# Design review: a minibinder against 6,7-dimethyl-8-ribityllumazine synthase

The binder covers a mostly greasy patch on the target, built from helices and one exposed strand edge, with positive charge at its rim. The target is 6,7-dimethyl-8-ribityllumazine synthase from a Gammaproteobacteria bacterium, an enzyme of riboflavin biosynthesis. Every structure and binding effect described here is a computed estimate, and only experiment could confirm it.

Target sequence: MERNKTVNKNLYTILAKTGKIDLASYNKTLLDKKIIIVKSNFHNEITLSIAFDFLNSLPDDLRNVTGVIEVPGSFEIPLIIKKILQKYNPDIVLAIGCIIKGDTKHNEYLASTIINALRNLSLEFTTPIINGVLTTENTQQAIDRAGKKYRKGCEFASNAELMINQLQKLDK

Starting binder sequence: MIIIDYKNLDELEEKLLKALKELKEEGIEEFDPDEVVIEYRLNGTVIARIYIKSVEELIEALEEL

Structure prediction before any mutation:
Amino acid sequence: MERNKTVNKNLYTILAKTGKIDLASYNKTLLDKKIIIVKSNFHNEITLSIAFDFLNSLPDDLRNVTGVIEVPGSFEIPLIIKKILQKYNPDIVLAIGCIIKGDTKHNEYLASTIINALRNLSLEFTTPIINGVLTTENTQQAIDRAGKKYRKGCEFASNAELMINQLQKLDK
Amino acid sequence: MIIIDYKNLDELEEKLLKALKELKEEGIEEFDPDEVVIEYRLNGTVIARIYIKSVEELIEALEEL
């Protein structure tokens, strides 16, 4: 049983569980960043794994202009994104969080509220917000999506590049 | 502090486990919680700094992969 739970984990998930990890972009200024990650620390082993795969999948030039800011939980993500969009001018924002619906009915309402808030913010500021707030039925599904099986962080990086390029074309 | 230079994620895991086992062979088992022990560099660029407390706990967790 326990071996099956770890099969799809990646290295960063394990490091977050057994230690403390600082991504190099933490605590740096968000001024002039093209990509800003807002990451929940709730289920941190999962959310760090997504952020790590995202950063590793970016081209060097985009990685160098990516900033990261942490929040306690997924509920705090929309407020911080609004503050970021009011103060800075990023090309794109990535929201990273993890909500396990099977824990409580409250988590189901939380997931719906966050998705709606992110959509409204994206339209209000005409700025793409990639929804990296995982909403799964159980913890193993979240591990699979963040980990070796699906590598959602890598997918989010590809989507970020595509959206930046599309908006640049539309602005011409 | 141990510097791990890597080109891909598979190489990262291999190099980390090797470095931890070398620390254990040297008798270095524990660190201060505020001490940076490992620095990951993707093609020379720093990506992450890792603080660990116990070499043995991390080896055991990694070997369960």
């Amino acid at each position: 049983m326990e071996r099956n739970k770890t099969v799809n984990k990646n290295l960063y998930t394990i490091l977050a569980k057994t230690g403390k990890i600082d991504l190099a972009s933490y605590n740096k200024t968000l001024l002039d960043k093209k990509i800003i990650i807002v990451k929940s620390n709730f289920h941190n082993e999962i959310t760090l794994s997504i952020a790590f795969d995202f950063l590793n999948s970016l081209p060097d030039d985009l990685r160098n202009v990516t900033g990261v800011i942490e929040v306690p939980g997924s509920f705090e993500i929309p407020l911080i994104i609004k503050k970021i969009l009011q103060k800075y001018n990023p090309d794109i924002v990535l929201a990273i969080g993890c909500i396990i619906k099977g824990d409580t009915k409250h988590n189901e309402y939380l997931a719906s509220t966050i998705i709606n808030a992110l959509r409204n913010l994206s339209l209000e500021f005409t700025t793409p917000i990639i929804n990296g707030v995982l909403t799964t039925e159980n913890t193993q599904q979240a591990i699979d999506r963040a980990g070796k099986k699906y590598r959602k962080g890598c997918e989010f990086a590809s989507n970020a590049e595509l959206m930046i390029n599309q908006l640049q074309k539309l602005d011409k | 502090m141990i510097i791990i230079d890597y080109k891909n994620l598979d190489e990262l895991e291999e190099k980390l486990l090797k470095a931890l086992k070398e620390l254990k062979e040297e008798g270095i088992e524990e660190f201060d919680p505020d001490e940076v022990v490992i620095e990951y560099r993707l093609n020379g660029t720093v990506i992450a700094r890792i603080y660990i407390k116990s070499v043995e706990e991390l080896i055991e967790a990694l070997e369960e992969l």

On the target, helix residues L11, Y12, I14, L15, F52 and L55 supply the nonpolar surface, strand residues K20 to L23 offer a free edge, and K148 and R151 bring positive charge. In the starting model, the binder's strand 3 pairs backbone to backbone with target K20, D22 and A24 through Y51, R49 and I47. Its helix 1 sets L9 and L12 against target F52 and E13 against K148, Y6 hydrogen-bonds to N56, and helix 2 brings L58 to I14.

## Step 1: E13I/L42W

E13I/L42W appears detrimental to binding in the predictions, and the parent sequence stays. In helix 1, E13 forms a salt bridge with target K148; in strand 2, L42 rests on N56. The variant's model settles on no reliable placement, so its new contacts can't be read. I13 carries no charge to pair with K148, which may contribute.

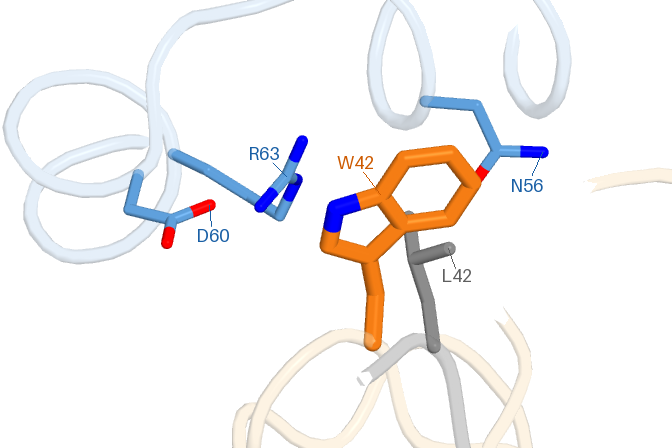
Close-up of L42W near target N56, D60 and R63, with the old side chain gray, the new one orange and the target blue. Each close-up shows one of several predicted models, with close polar atoms joined by dashes; the text counts only contacts that most of the models share.

## Step 2: D10E/I47M/R49K/K53P

The D10E/I47M/R49K/K53P variant has been scored against the parent sequence, and its predicted binding is judged better. All four substitutions carry forward. In strand 3, M47 keeps the backbone bond to target A24 but trades F52 for L55, N56 and R63, perhaps because its side chain is longer. K49 keeps the backbone bond to D22. In the loop that follows, P53 grazes T18 and G19, where K53 touched nothing. Position 10, in helix 1, makes no lasting contact either way. The four changes can't be ranked.

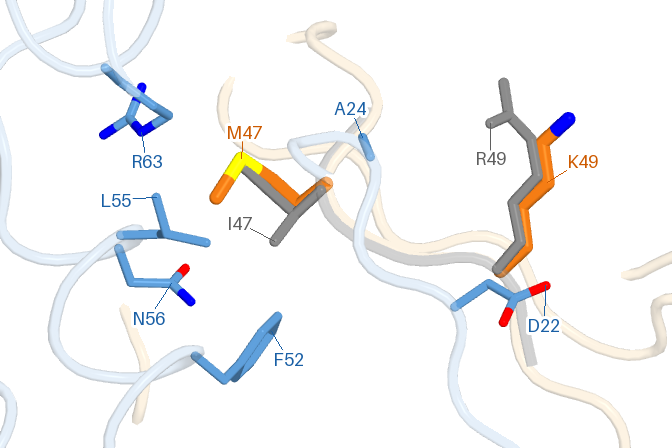
Close-up of I47M and R49K beside target D22, A24, F52, L55, N56 and R63.

## Step 3: L9I/Y40W/K49R/Y51K

With L9I/Y40W/K49R/Y51K, the predicted affinity of the binder for the target falls sharply, and the parent sequence stays. In helix 1, L9 touches target Y12, F52, N56 and R151; I9 keeps only Y12. In strand 2, W40 leaves F52 for L11, Y12 and L15. In strand 3, position 49 holds its backbone bond to D22, while K51 keeps K20 but loses side-chain contact with D22. The thinner nonpolar cover over F52 is a likely factor, though four changes are mixed here.

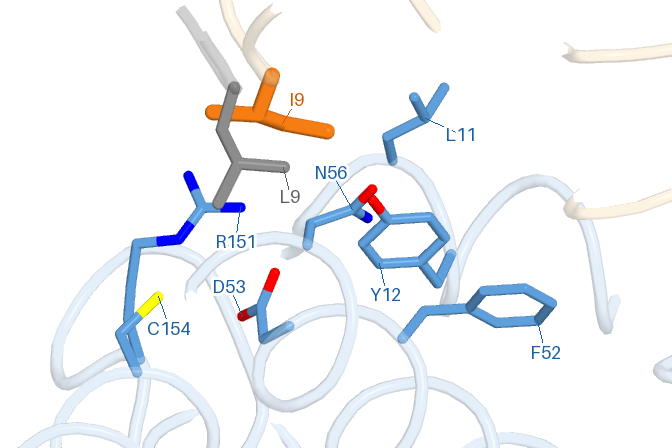
Close-up of L9I near target L11, Y12, F52, D53, N56, R151 and C154.

## Step 4: L58S/L65Q

Here's the takeaway for L58S/L65Q: predicted binding deteriorates badly, and neither substitution is kept. L58, in helix 2, lies against target I14 and L15; L65, at the chain's end, meets K9 and I14. The variant has no dependable modelled pose. Both changes put polar groups where nonpolar ones met I14, a plausible reason for the loss.

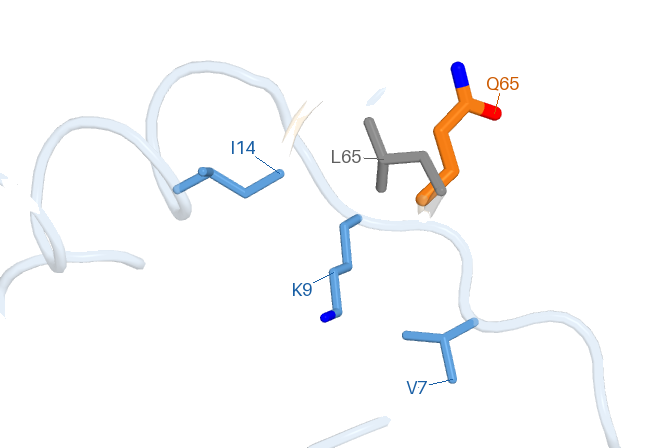
Close-up of L65Q, laid onto the earlier design's pose, near target V7, K9 and I14.

## Step 5: L16I/L42A/A48S

L16I/L42A/A48S appears strongly detrimental to predicted binding, so the parent sequence stands. Helix 1 residue L16 covers target L11 and L15, L42 in strand 2 lightly meets N56 and R63, and A48 in strand 3 skims I21 to A24 and F52. No trustworthy pose emerges for the variant, and the contacts can't say which of the three changes matters.

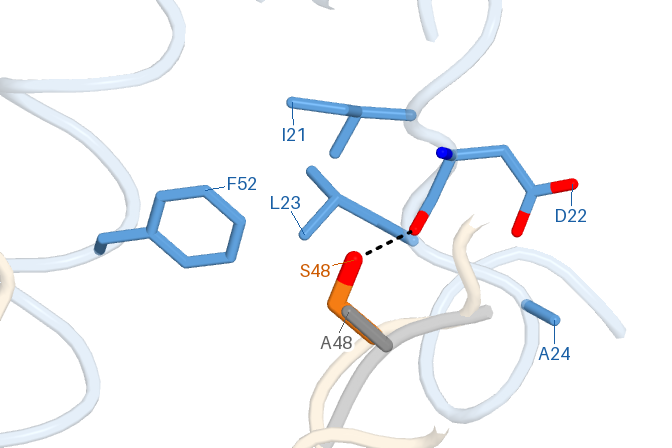
Close-up of A48S beside target I21, D22, L23, A24 and F52.

## Step 6: L12M/L65W

The L12M/L65W variant has been scored against the parent sequence, and its predicted binding is judged worse. Nothing carries forward. In helix 1, M12 still covers target Y12 and F52, just as L12 does. At the chain's end, W65 gives up K9 and I14 for N8. Elsewhere, the modelled backbone bond from M47 to A24 disappears, as does L9's contact with F52. Those losses may explain the result, but not which substitution causes it.

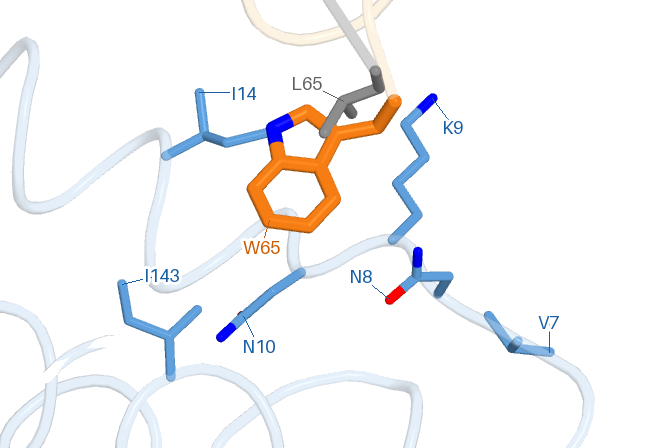
Close-up of L65W near target V7, N8, K9, N10, I14 and I143.

## Step 7: Y6W/E13K/L65V

With Y6W/E13K/L65V, the predicted affinity for the target drops steeply, and the parent sequence stays. Y6, in strand 1, hydrogen-bonds to target N56; E13 forms salt bridges with K148 and R151; L65 touches K9 and I14. The variant's pose is too uncertain to read. K13 would set positive charge near two positive target residues, so repulsion is a reasonable suspect.

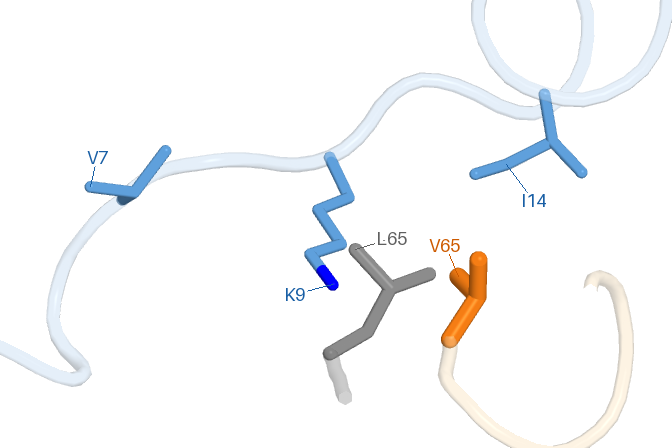
Close-up of L65V near target V7, K9 and I14.

## Step 8: M47I/L58Q

Here's the takeaway for M47I/L58Q: predicted binding deteriorates heavily, and the parent sequence is unchanged. The modelled binder shifts on the target. I47, in strand 3, loses the backbone bond to A24 and contact with L55 and N56, keeping R63 and gaining F52. In helix 2, Q58 only brushes I14, where L58 covered I14 and L15. A polar side chain probably suits that greasy spot poorly.

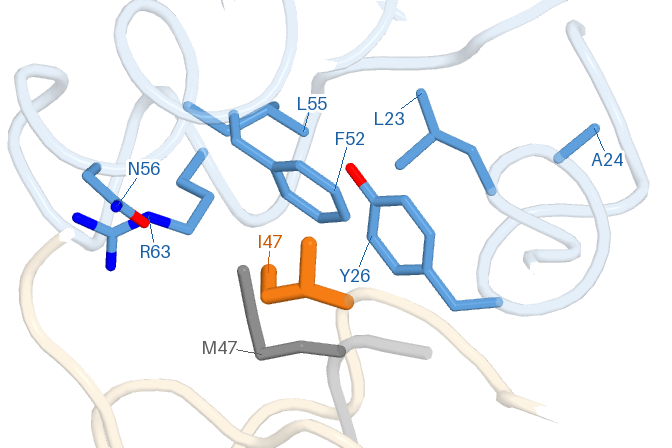
Close-up of M47I near target L23, A24, Y26, F52, L55, N56 and R63.

## Step 9: Y40L/L58A

Y40L/L58A appears beneficial to predicted binding, and both substitutions carry forward. In strand 2, L40 still covers target F52, as Y40 did. In helix 2, A58 gives up L58's firm contact with I14 and L15, only grazing L15 and T18. Meanwhile L16 gains Y12, L20 gains L15 and A48 gains L23. The smaller A58 may leave room for these contacts, though the two changes aren't separated.

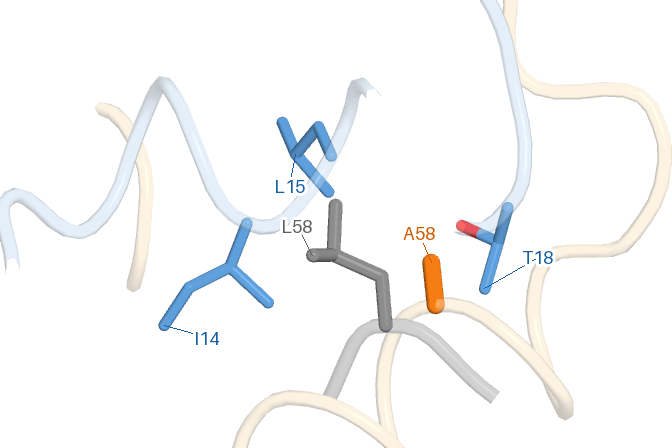
Close-up of L58A beside target I14, L15 and T18.

## Step 10: E30L/P53K/A58L

The E30L/P53K/A58L variant has been scored against the parent sequence, and its predicted binding is judged far worse. None of it is kept. Position 30 lies in a loop away from the target. K53 gains a backbone bond to T18 in place of P53's contact with G19, and L58 again covers L15 and T18. But L16 loses Y12 and L20 loses L15. The larger side chain at 58 may crowd out those helix 1 contacts.

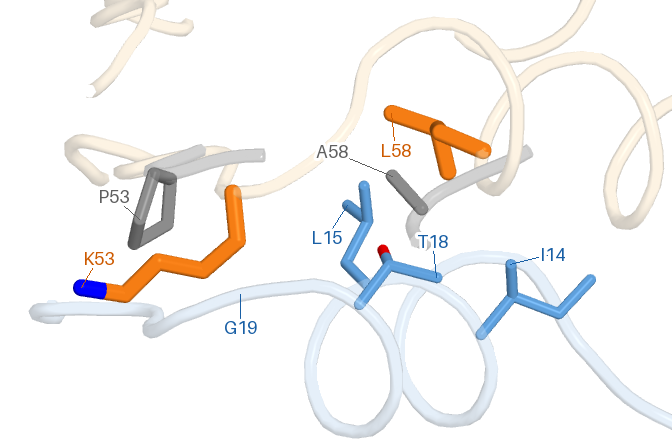
Close-up of A58L and P53K near target I14, L15, T18 and G19.

## Step 11: L9D/K24R/M47I

With L9D/K24R/M47I, the predicted affinity of the binder falls, and the parent sequence stays. In helix 1, D9 gains a hydrogen bond to target Y12 and a salt bridge with R151, but loses F52 and N56 and sits close to D53. Like charges there may offset the gains. I47 keeps the backbone bond to A24 but loses L55 and N56. Position 24, also in helix 1, makes no lasting contact before or after.

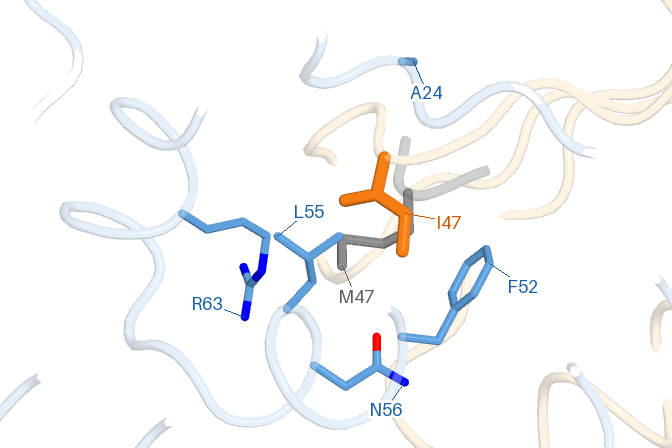
Close-up of M47I beside target A24, F52, L55, N56 and R63.

## Step 12: Y6N/M47T/K49H/L62W

Here's the takeaway for Y6N/M47T/K49H/L62W: predicted binding deteriorates severely, and all four substitutions are dropped. In the parent model, Y6 bonds to target N56, M47 covers F52, L55, N56 and R63, K49 pairs with D22 through its backbone, and L62 in helix 2 lies on L11 and I14. The variant gives no reliable contacts to compare. W62 is much bulkier than L62 and may not fit, but the other three changes could matter as much.

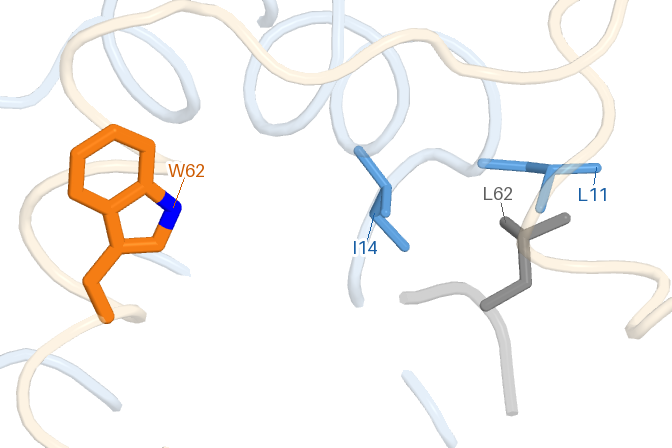
Close-up of L62W, laid onto the earlier design's pose, near target L11 and I14.

## Step 13: L17R/E57A/L62V

L17R/E57A/L62V appears beneficial to predicted binding, and all three substitutions carry forward. In helix 1, R17 covers target L11, which L17 only skimmed; its longer side chain may help. In helix 2, A57 keeps E57's contact with T18, while the smaller V62 holds L11 and lets go of I14. The credit can't be divided among the three.

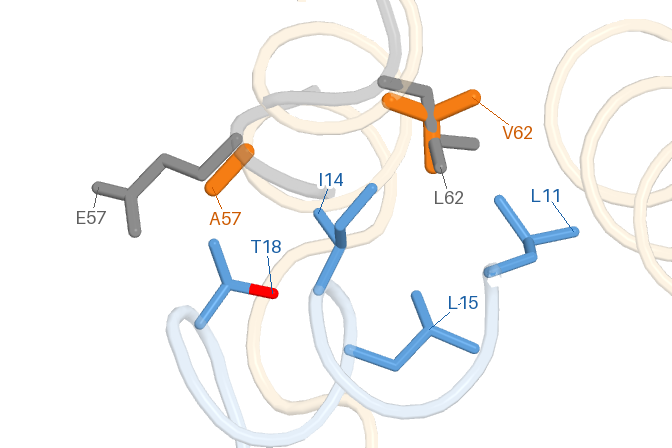
Close-up of L62V and E57A beside target L11, I14, L15 and T18.

## Step 14: N43K/A57E/E60K

The N43K/A57E/E60K variant has been scored against the parent sequence, and its predicted binding is judged about equivalent. The parent sequence stays. Position 43, in a loop, and position 60, in helix 2, have no lasting target contact before or after, and E57 meets T18 just as A57 does. That probably explains the small effect, even though L9 loses R151 and L65 gains L11.

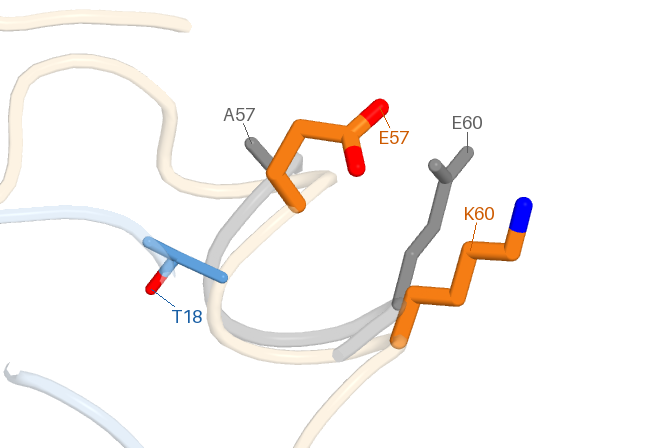
Close-up of A57E and E60K near target T18.

## Step 15: R17K/A48Y/Y51Q/V62E

With R17K/A48Y/Y51Q/V62E, the predicted affinity falls by a wide margin, and the parent sequence stays. R17 and V62 both cover target L11, A48 lies on L23, and Y51 contacts K20 and D22 as well as pairing with K20 through its backbone. No usable pose is modelled for the variant. E62 would place a charge against nonpolar L11, one likely cost among several.

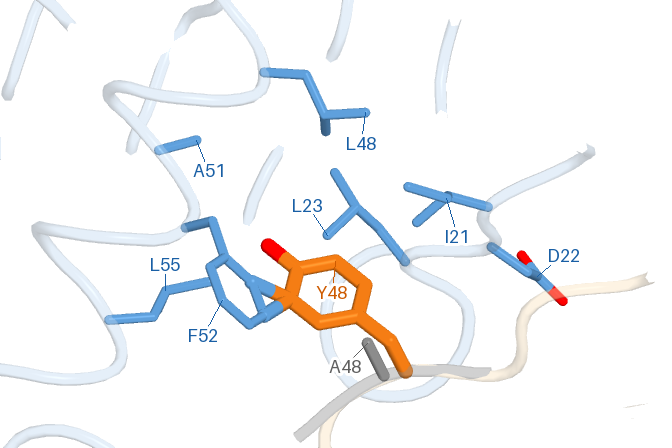
Close-up of A48Y near target I21, D22, L23, L48, A51, F52 and L55.

## Step 16: Y6I/E10H/L16V/A61R

Here's the takeaway for Y6I/E10H/L16V/A61R: predicted binding deteriorates greatly, and nothing is carried forward. I6 can't make the side-chain hydrogen bond that Y6 offers N56. In helix 1, L16 covers target L11, Y12 and L15, while E10 touches nothing. In helix 2, A61 lightly meets I14 and T18. The variant's placement is unreliable, so the damage can't be assigned.

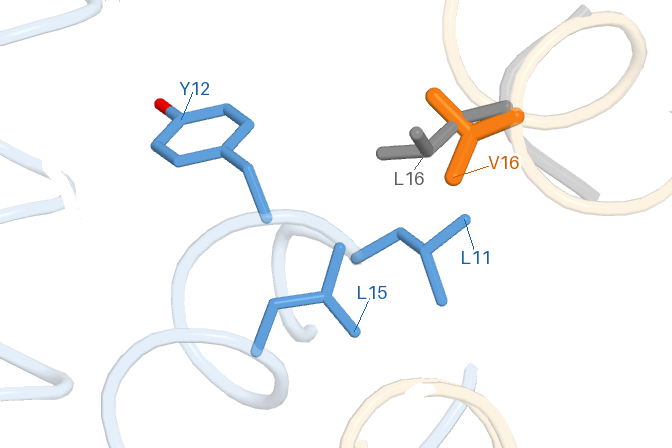
Close-up of L16V, laid onto the earlier design's pose, near target L11, Y12 and L15.

## Step 17: E60K/L65K

E60K/L65K appears largely inconsequential for predicted binding, and the parent sequence stays. Position 60 again has no lasting contact. At the chain's end, K65 gives up target T6 and I14 and only skims V7, while E13 gains contact with K148. The end of the chain seems able to change contacts at little predicted cost here.

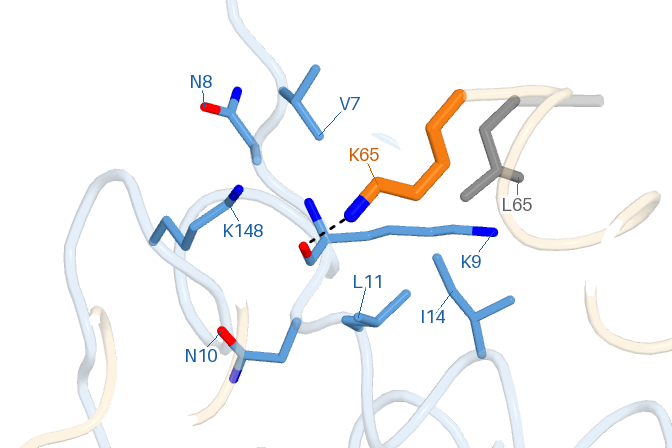
Close-up of L65K near target V7, N8, K9, N10, L11, I14 and K148.

## The final design

The best design is the parent sequence established at step 13. It is predicted to bind far better than the starting design, and its modelled interface is confident. It combines D10E, L17R, Y40L, I47M, R49K, K53P, E57A, L58A and L62V.

Final binder sequence: MIIIDYKNLEELEEKLRKALKELKEEGIEEFDPDEVVIELRLNGTVMAKIYIPSVEAAIEAVEEL

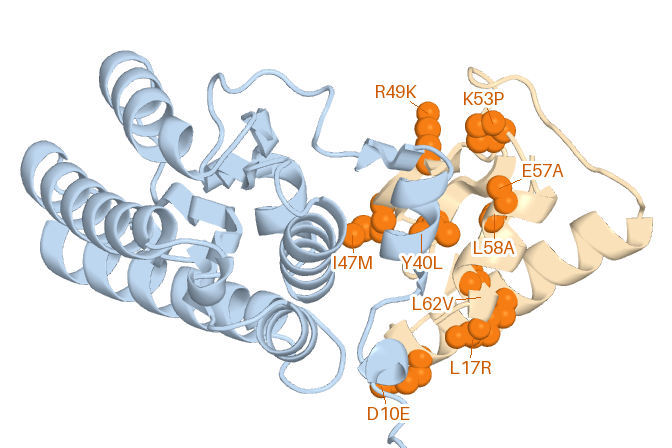
The whole final complex, with the target pale blue, the binder pale orange and side chains that differ from the start shown as orange spheres.

## What this target wants from a binder

The predictions favor a strand laid along target K20 to A24, with binder positions 47, 49 and 51 pairing through their backbones. M is the best-supported choice at 47: variants with I or T there fare worse, though always alongside other changes. Y51 adds contact with D22, and variants with K or Q fare far worse. A48 is best left small and nonpolar, since the sets containing S or Y both fail badly in the predictions.

Helix 1 needs nonpolar cover for L11, Y12, L15 and F52, supplied by L9, L12 and L16. E13 suits the positive charge of K148 and R151; both variants that remove its negative charge are predicted to be worse. Y6 is worth keeping for N56, as the sets with W, N or I all lose heavily.

Helix 2 seems to prefer modest nonpolar side chains: A at 58 and V at 62. The larger or polar alternatives tried at 58 and the W and E tried at 62 come in losing sets, although L at both positions served earlier designs. L40 keeps contact with F52, and P53 is favored over K, again only in combination.

Positions 43 and 60 tolerate K, as does 65 in the one set that tests it, so they offer freedom more than gain. What the predictions advise against is polar groups on the greasy helix surface, positive charge near K148 and R151, and bulk where helix 2 lies close. Most of these lessons come from grouped substitutions, so testing them singly is the natural next check.